The target is 3-demethylubiquinone-9 3-methyltransferase from Pseudomonadota, or possibly one domain of it. The binder is a minibinder, a small helical protein of 89 residues. All structures and outcomes below are computed predictions, not laboratory measurements.

Target sequence: MRLETYLFFNGNCEAALAFYRETIGAETLFLMRFKDSPEASDTPPDWQEKVMHATFRIGDREVLASDGMKGAQSKGYAGFSLSIAVDDTASGEKLYAALSDGGQSLIPWQSTFWTKGFGMLVDRFGVPWMVSVAHEDAANPA

The site on the target is mostly a greasy sheet surface, with Phe8, Phe30, Met32 and Met52 prominent and Phe34 and Met69 nearby. Polar groups surround it. Arg2, Glu4 and Glu62 form a charged edge, while the loop carrying Pro38, Glu39 and Asp42 is largely acidic.

Starting binder sequence: MSKYKKIFKLLFKFFKKLKKIDPKEGEKEFEKLKEKIEKIGVKDNEEFKEFFKEFSKNLKNIFKKGKIDKEDLFDEERFAISRMERELR

Backbone model:
Amino acid sequence: MRLETYLFFNGNCEAALAFYRETIGAETLFLMRFKDSPEASDTPPDWQEKVMHATFRIGDREVLASDGMKGAQSKGYAGFSLSIAVDDTASGEKLYAALSDGGQSLIPWQSTFWTKGFGMLVDRFGVPWMVSVAHEDAANPA
Amino acid sequence: MSKYKKIFKLLFKFFKKLKKIDPKEGEKEFEKLKEKIEKIGVKDNEEFKEFFKEFSKNLKNIFKKGKIDKEDLFDEERFAISRMERELR
């Protein structure tokens, strides 16, 4: 059994992949455009270059993504967030600022009772994120 | 060429054909696909066998509807591509 995340974009999947590569250091593992897929003959000219399917990796996790068919509208993301844990406050603050640029801060980057750094945001593509500093055995503070 | 690259090419051709045929012809094309994949031999891959069993079930449901629904077919196409590109990596 395997659980994977599939993110649906509205024609800007390739821009999102580039953004995550630049901000998070995500690695694109696979990308197939509509023009290179079995959908090519049924895809309008202005959608041929859009992403039919892609896989990218953040750390040890793979994330699936696509632009869907032209006219199939995704209404955005609700009721979840993608959570990134980083090793230190400086890298966390930098990542939070980069991801939230052009988006919306939901909880500004701050310390909490359970981590040295935490924030919540929606990025410029509407994807909701949390960034936190990973605690090392901080679950039972002395 | 790996056997999964061959299977990926077969699936690609199959989906391309389905864009232009009715459900009755789709069933015939799917039976041809099954025979070709069986000859390639993926017996030792339990994850692929589970995928193909579910894939077969979903396609049969699509073919029963009197016409091939584009969104149902597209969903199965993405599912198959997603599964196969993992095997190629």

The binder uses two helices. From helix 1, Phe8, Phe12, Phe15 and Lys19 face target Met32 and the Pro38 loop. From helix 4, Phe74, Glu77, Arg78, Ile81, Ser82, Glu85 and Arg86 cover the sheet and reach the charged edge, and Arg89 follows just after the helix. Each round changed the working design, meaning the best binder so far.

### Round 1: Phe12Ser with Arg86Ala

Binder Phe12, on helix 1, packed against target Asp36, Ser37 and Pro38. Binder Arg86, on helix 4, lay along target Arg2 despite their like charges. Together the mutations were predicted to destabilize the complex severely, and the working design stayed as it was. The model no longer placed the binder with confidence, so there were no new contacts to read. Losing a large aromatic and a long charged chain at once plausibly weakened both helices' hold, but the pair cannot say which loss mattered more.

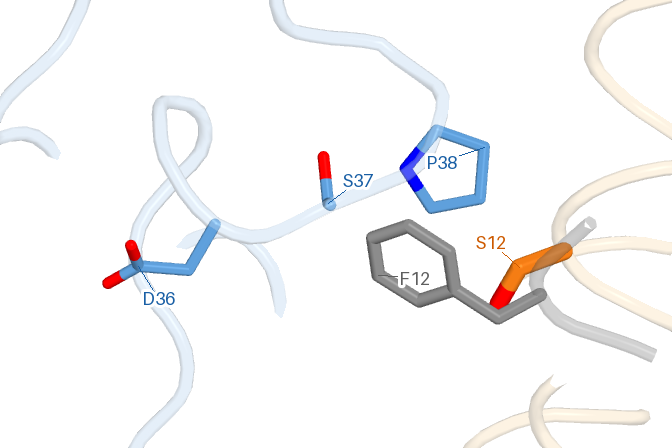
Phe12Ser near target Asp36, Ser37 and Pro38, with the old side chain in gray, the new one in orange and the target's residues in blue. Throughout, dashed lines are the polar contacts of just the one model drawn; only those that persist from model to model count as bonds in the text.

### Round 2: Arg86Lys

This mutation took binder Arg86 alone, the residue lying against target Arg2, and kept its positive charge. Predicted affinity was essentially unchanged, so the working design was kept. Lys86 still sat near Arg2 but formed a salt bridge with target Glu4, and binder Lys16 now touched Pro38. A likely reading is that either basic side chain suits an edge where Glu4 can offset the repulsion from Arg2.

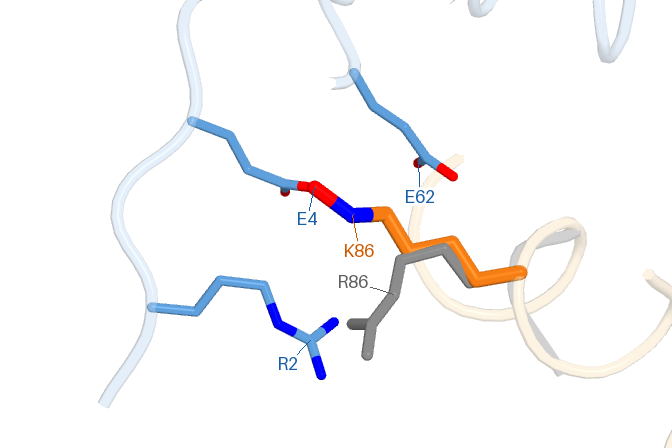
Arg86Lys beside target Arg2, Glu4 and Glu62.

### Round 3: Glu85Asp with Arg89His

Binder Glu85, on helix 4, packed on target Phe30 and His53 and hydrogen-bonded to His53 and Thr55. Binder Arg89 packed on Leu29 and paired with Glu62. With both changed, predicted affinity fell sharply, and neither mutation was adopted. Asp85 kept Phe30 and the Thr55 hydrogen bond but lost His53, while His89 made only marginal contact with Phe30. The shorter acid and the lost salt bridge may both have contributed; they were not separated.

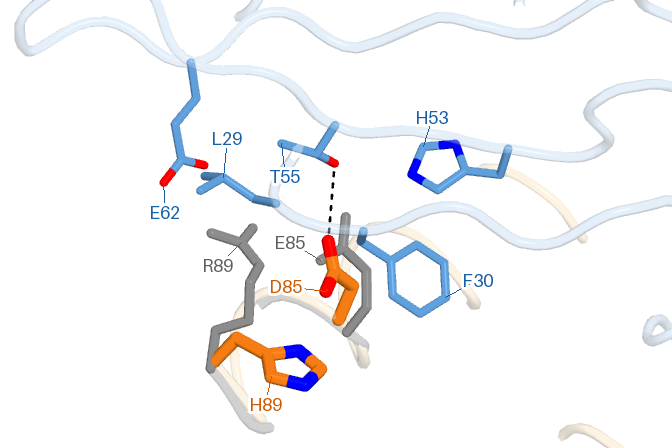
Glu85Asp and Arg89His near target Leu29, Phe30, His53, Thr55 and Glu62.

### Round 4: Ile81Arg with Arg86Glu

Binder Ile81 sits mid-interface on helix 4, packed among target Met32, Met52 and His53. Arg86 lies farther along the same helix, by Arg2. The double mutant was predicted to destabilize the complex by a wide margin, leaving the working design in place. No reliable binding arrangement emerged. Putting a charge where a greasy side chain had met two methionines is a plausible cause, though the charge reversal at 86 came with it.

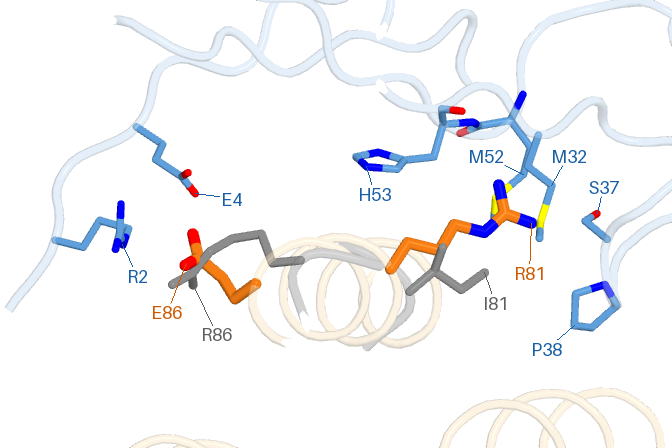
Ile81Arg and Arg86Glu, laid onto the earlier design's pose, near target Arg2, Glu4, Met32, Met52 and His53.

### Round 5: Arg78Glu

Binder Arg78, on helix 4, packed on target Phe8 and Met52 and hydrogen-bonded to Ser66. Replacing it with glutamate brought a large drop in predicted affinity, and the mutation was dropped. Glu78 kept a hydrogen bond to Ser66 and added one to Tyr6, yet its packing on Phe8 and Met52 was gone. This suggests that greasy contact matters more here than hydrogen bonding.

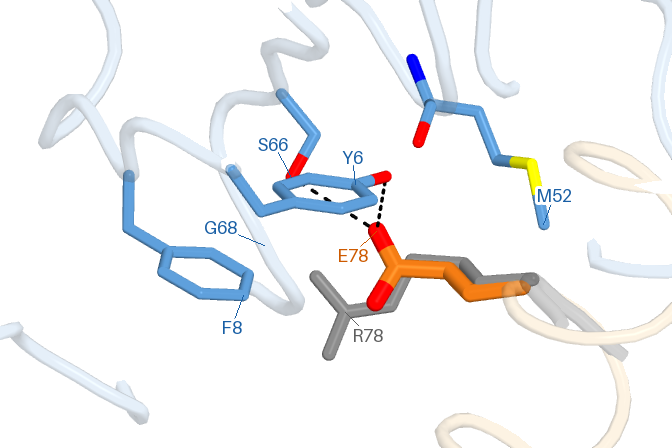
Arg78Glu near target Tyr6, Phe8, Met52 and Ser66.

### Round 6: Arg78Met with Arg86Lys

The same binder Arg78 became an uncharged, greasy methionine, while Arg86, beside target Arg2, became lysine. Predicted affinity barely moved, so the working design remained. Met78 packed on Phe8 but lost Met52 and the Ser66 hydrogen bond. Lys86 bridged to Glu4 and Glu62, and binder Phe12 and Lys16 gained contacts with Met32 and Pro38. Gains and losses may simply have balanced.

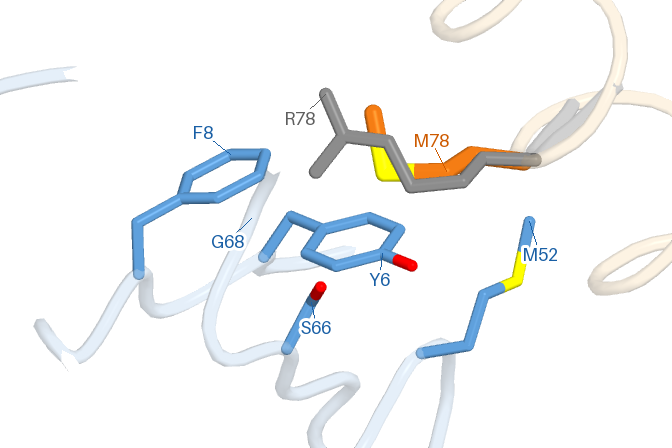
Arg78Met near target Tyr6, Phe8, Met52 and Ser66.

### Round 7: Arg86Glu

Here the charge of binder Arg86, which lay against target Arg2, was reversed with no other change. The mutation was predicted to destabilize the complex, and it was not carried forward. Glu86 did form a salt bridge with Arg2, but it also sat close to the like-charged Glu4, and neighboring Glu85 lost its packing on His53. An acid probably fits poorly where the target has acids of its own, even with Arg2 in reach.

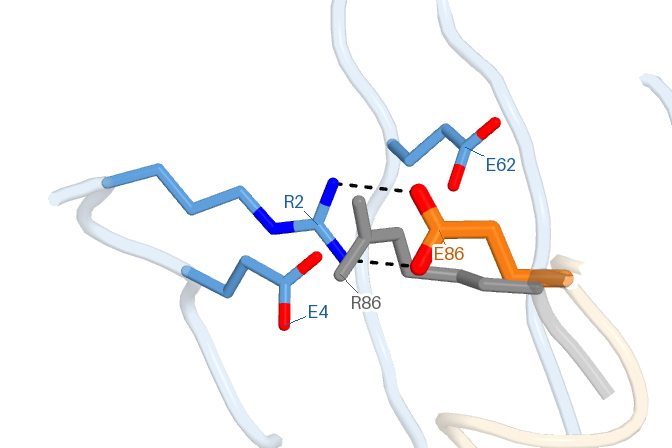
Arg86Glu beside target Arg2, Glu4 and Glu62.

### Round 8: Glu85Arg

Binder Glu85 packed on target Phe30 and His53 and hydrogen-bonded to His53 and Thr55. Swapping it for arginine cut predicted affinity heavily, and the working design stood. The model found no dependable pose. Arginine is larger and of opposite charge, so it probably could not take over glutamate's role, though without a trustworthy pose the detail is unknown.

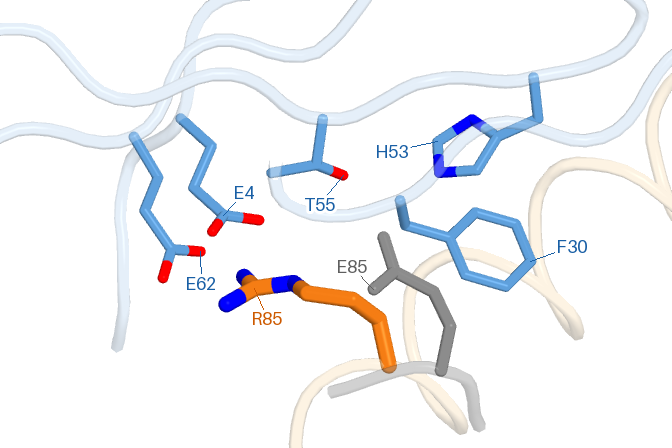
Glu85Arg, laid onto the earlier design's pose, near target Phe30, His53 and Thr55.

### Round 9: Phe15Met with Glu85Ala

Binder Phe15, on helix 1, packed on target Pro38. Glu85, on helix 4, held Phe30, His53 and Thr55. Predicted affinity decreased with the two mutations together, and neither was kept. Met15 still touched Pro38, and Phe12 and Lys16 picked up Met32 and Pro38. Ala85, however, kept only Phe30. The missing hydrogen bonds are a reasonable suspect, but the change at 15 may have played a part.

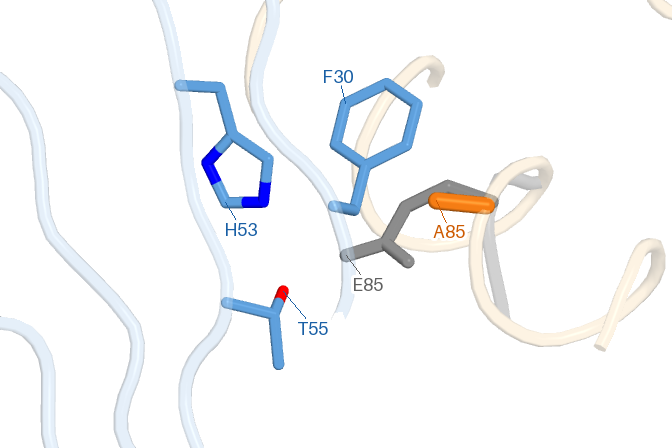
Glu85Ala near target Phe30, His53 and Thr55.

### Round 10: Glu77Asp

Binder Glu77, on helix 4, packed on target Pro38, Glu39 and Met52, even though its charge matched that of Glu39. Aspartate keeps that charge on a shorter side chain. The change was predicted to destabilize the complex greatly, so Glu77 stayed. No confident placement was left to inspect. Reduced reach might explain part of this, but the contacts do not account for so large an effect.

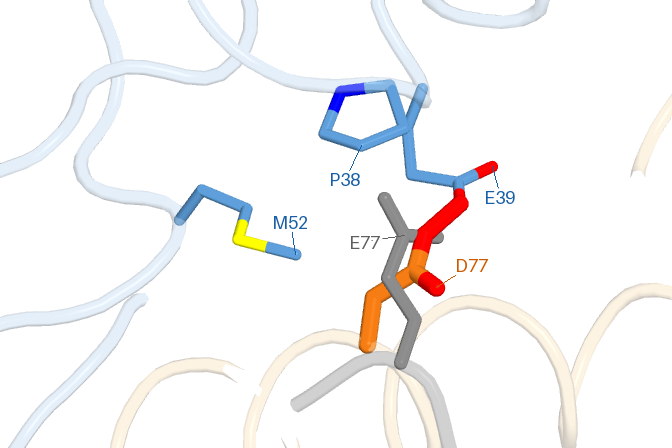
Glu77Asp near target Pro38, Glu39 and Met52.

### Round 11: Phe8Val with Phe12Tyr

Both mutations fell on helix 1. Binder Phe8 packed on target Met32, and binder Phe12 packed on Asp36, Ser37 and Pro38. Predicted affinity went down, and the working design was retained. Val8 had no lasting contact with the target, while Tyr12 packed on Met32 and Pro38. The smaller side chain at 8 probably fell short of Met32, although the share owed to Tyr12 is unresolved.

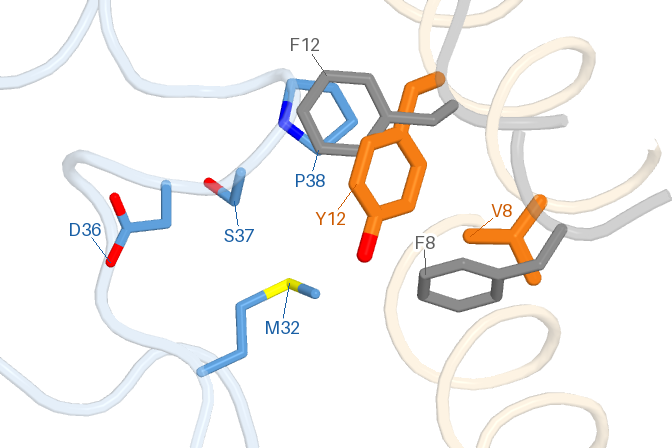
Phe12Tyr and Phe8Val near target Met32, Asp36, Ser37 and Pro38.

### Round 12: Phe15Ile

Binder Phe15, packed on target Pro38, became isoleucine, which is greasy but not aromatic. The complex was predicted to be less stable, and Phe15 was kept. Ile15 still met Pro38, and Lys19 gained a salt bridge with Asp42. Across the interface, though, Arg78 lost Met52 and Ser66. The flat ring of phenylalanine may simply suit proline better.

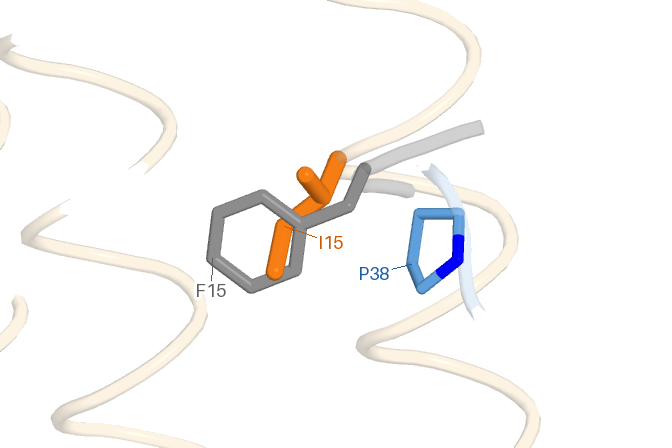
Phe15Ile near target Pro38.

### Round 13: Lys19His

Binder Lys19, toward the end of helix 1, packed on target Glu39 and formed a salt bridge with it. With histidine there, predicted affinity increased, and this mutation entered the working design. His19 hydrogen-bonded to the backbone of Pro38 and to Glu39 and Asp42, packing on both acids as well. Its ring can combine polar contact with packing, which probably suits this acidic loop.

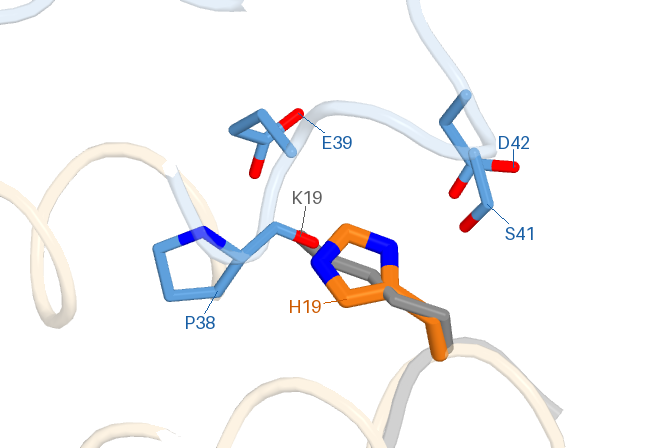
Lys19His near target Pro38, Glu39, Ser41 and Asp42.

### Round 14: Ser82Gln

Binder Ser82, on helix 4, made a small packing contact with target His53. Glutamine extends the side chain while keeping it polar and uncharged. Predicted affinity held level, so the mutation was not carried forward. Gln82 hydrogen-bonded to Glu4 and packed on His53 and Leu64. Why these added contacts brought no benefit is not evident from the structure.

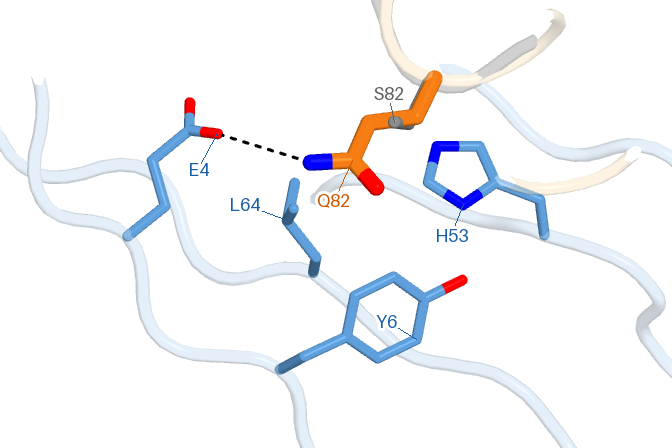
Ser82Gln near target Glu4, His53 and Leu64.

### Round 15: Phe12Val with Arg78Leu

Binder Phe12 packed on target Asp36, Ser37 and Pro38. Binder Arg78 packed on Phe8 and Met52 and hydrogen-bonded to Ser66. The pair was predicted to stabilize the complex, and both mutations joined the working design. Val12 kept only Pro38, whereas Leu78 packed on Tyr6, Phe8 and Met52. Ile81 and Ser82 gave up some packing. A greasy side chain at 78 plausibly matches its greasy surroundings, but the pair does not isolate its contribution.

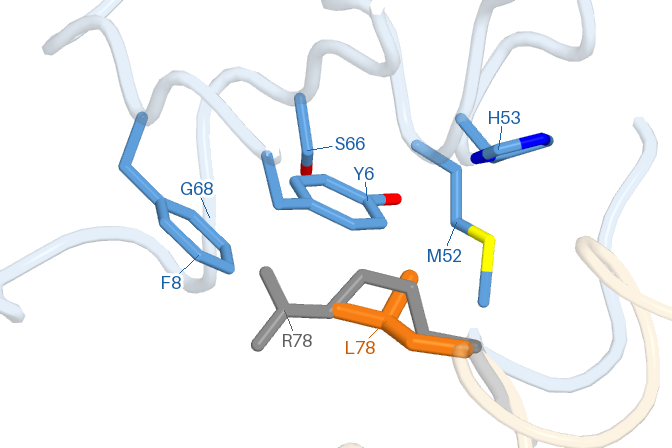
Arg78Leu near target Tyr6, Phe8, Met52 and Ser66.

### Round 16: Leu78Asp with Glu85Lys

Leu78 of the binder now packed on target Tyr6, Phe8 and Met52, and Glu85 still held Phe30, His53 and Thr55. Changing both caused a steep fall in predicted affinity, and the working design was left alone. The binder could not be placed reliably. A charge amid greasy residues and a reversed charge at 85 are both likely to hurt, in proportions this round cannot settle.

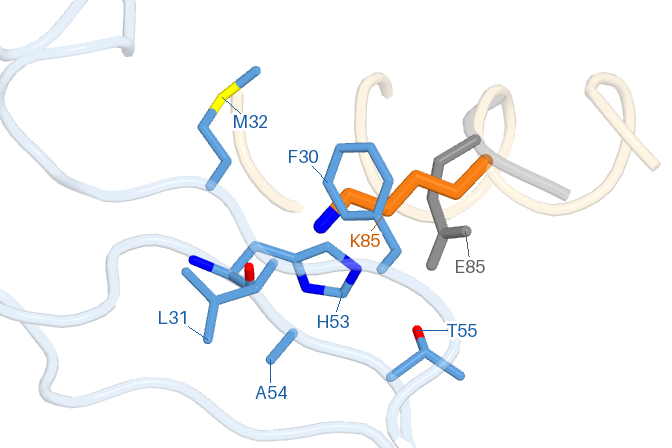
Glu85Lys, laid onto the earlier design's pose, near target Phe30, His53 and Thr55.

### Round 17: Asp75Tyr

Binder Asp75, near the start of helix 4, had no steady contact with the target. Tyrosine in its place was predicted to stabilize the complex, and the mutation was carried forward. Tyr75 packed on target Phe8. The likely gain is an aromatic contact where the binder had previously offered nothing.

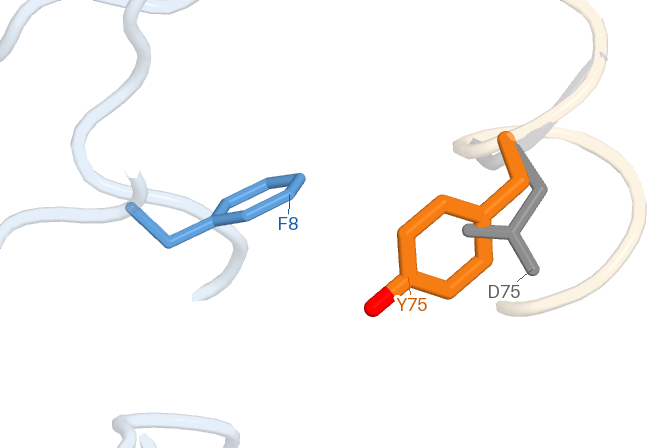
Asp75Tyr near target Phe8.

### Round 18: His19Asn

Binder His19 hydrogen-bonded to the Pro38 backbone, Glu39 and Asp42 of the target, and packed on Pro38 and Glu39. Asparagine lowered predicted affinity, so His19 stayed. Asn19 kept the hydrogen bonds to the Pro38 backbone and Glu39 but lost Asp42 and the packing. A smaller side chain without a ring probably covers this loop less well.

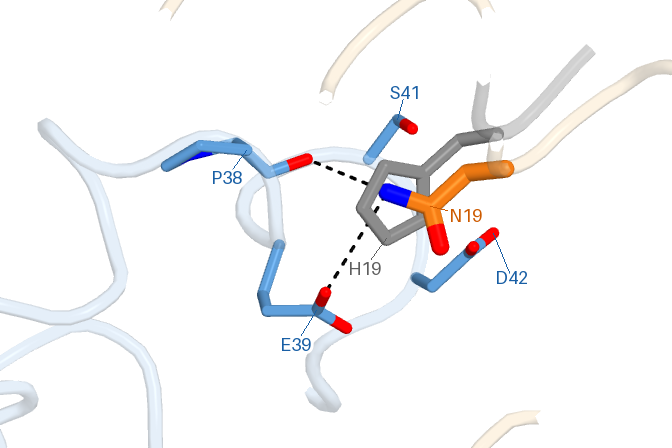
His19Asn near target Pro38, Glu39, Ser41 and Asp42.

### The final design and its lessons

The best design overall was the working design from Round 17, carrying Lys19His, Phe12Val, Arg78Leu and Asp75Tyr. Its predicted affinity was far higher than that of the starting binder.

Final binder sequence: MSKYKKIFKLLVKFFKKLHKIDPKEGEKEFEKLKEKIEKIGVKDNEEFKEFFKEFSKNLKNIFKKGKIDKEDLFYEELFAISRMERELR

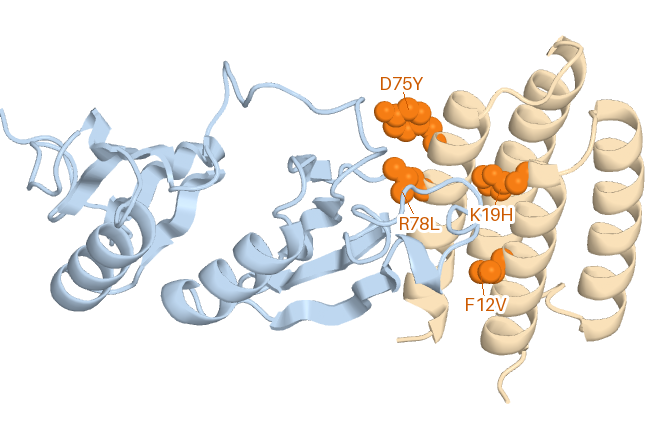
The whole final complex, with the target in pale blue, the binder in pale orange and the side chains that differ from the start as orange spheres.

The predictions favor a binder that matches greasy with greasy at the center and keeps polar groups for the rim. On helix 4, position 78 wants an uncharged, greasy side chain facing target Phe8 and Met52: leucine came with a gain, methionine was tolerated, and acids went with large losses. Ile81 and Phe74 serve the same surface, though Phe74 was never varied and Ile81 only alongside another mutation. Tyrosine at 75 adds contact with Phe8.

Glu85 appears to be a key polar position, meeting His53 and Thr55. Arginine there was strongly unfavorable by itself, and every other replacement came with a loss, though always in company. Glu77 also looks sensitive, even to aspartate. Position 86 favors a basic side chain near Glu4; glutamate is best avoided. Arg89, which pairs with Glu62, seems worth keeping, but its only test was a shared one.

On helix 1, position 15 favors phenylalanine against Pro38, and position 19 favors histidine against the acidic loop. Phe8 probably matters for reaching Met32. Position 12 is less certain, since it never changed alone; valine is at least compatible with a strong prediction. Extra contacts are no guarantee, as Ser82Gln showed.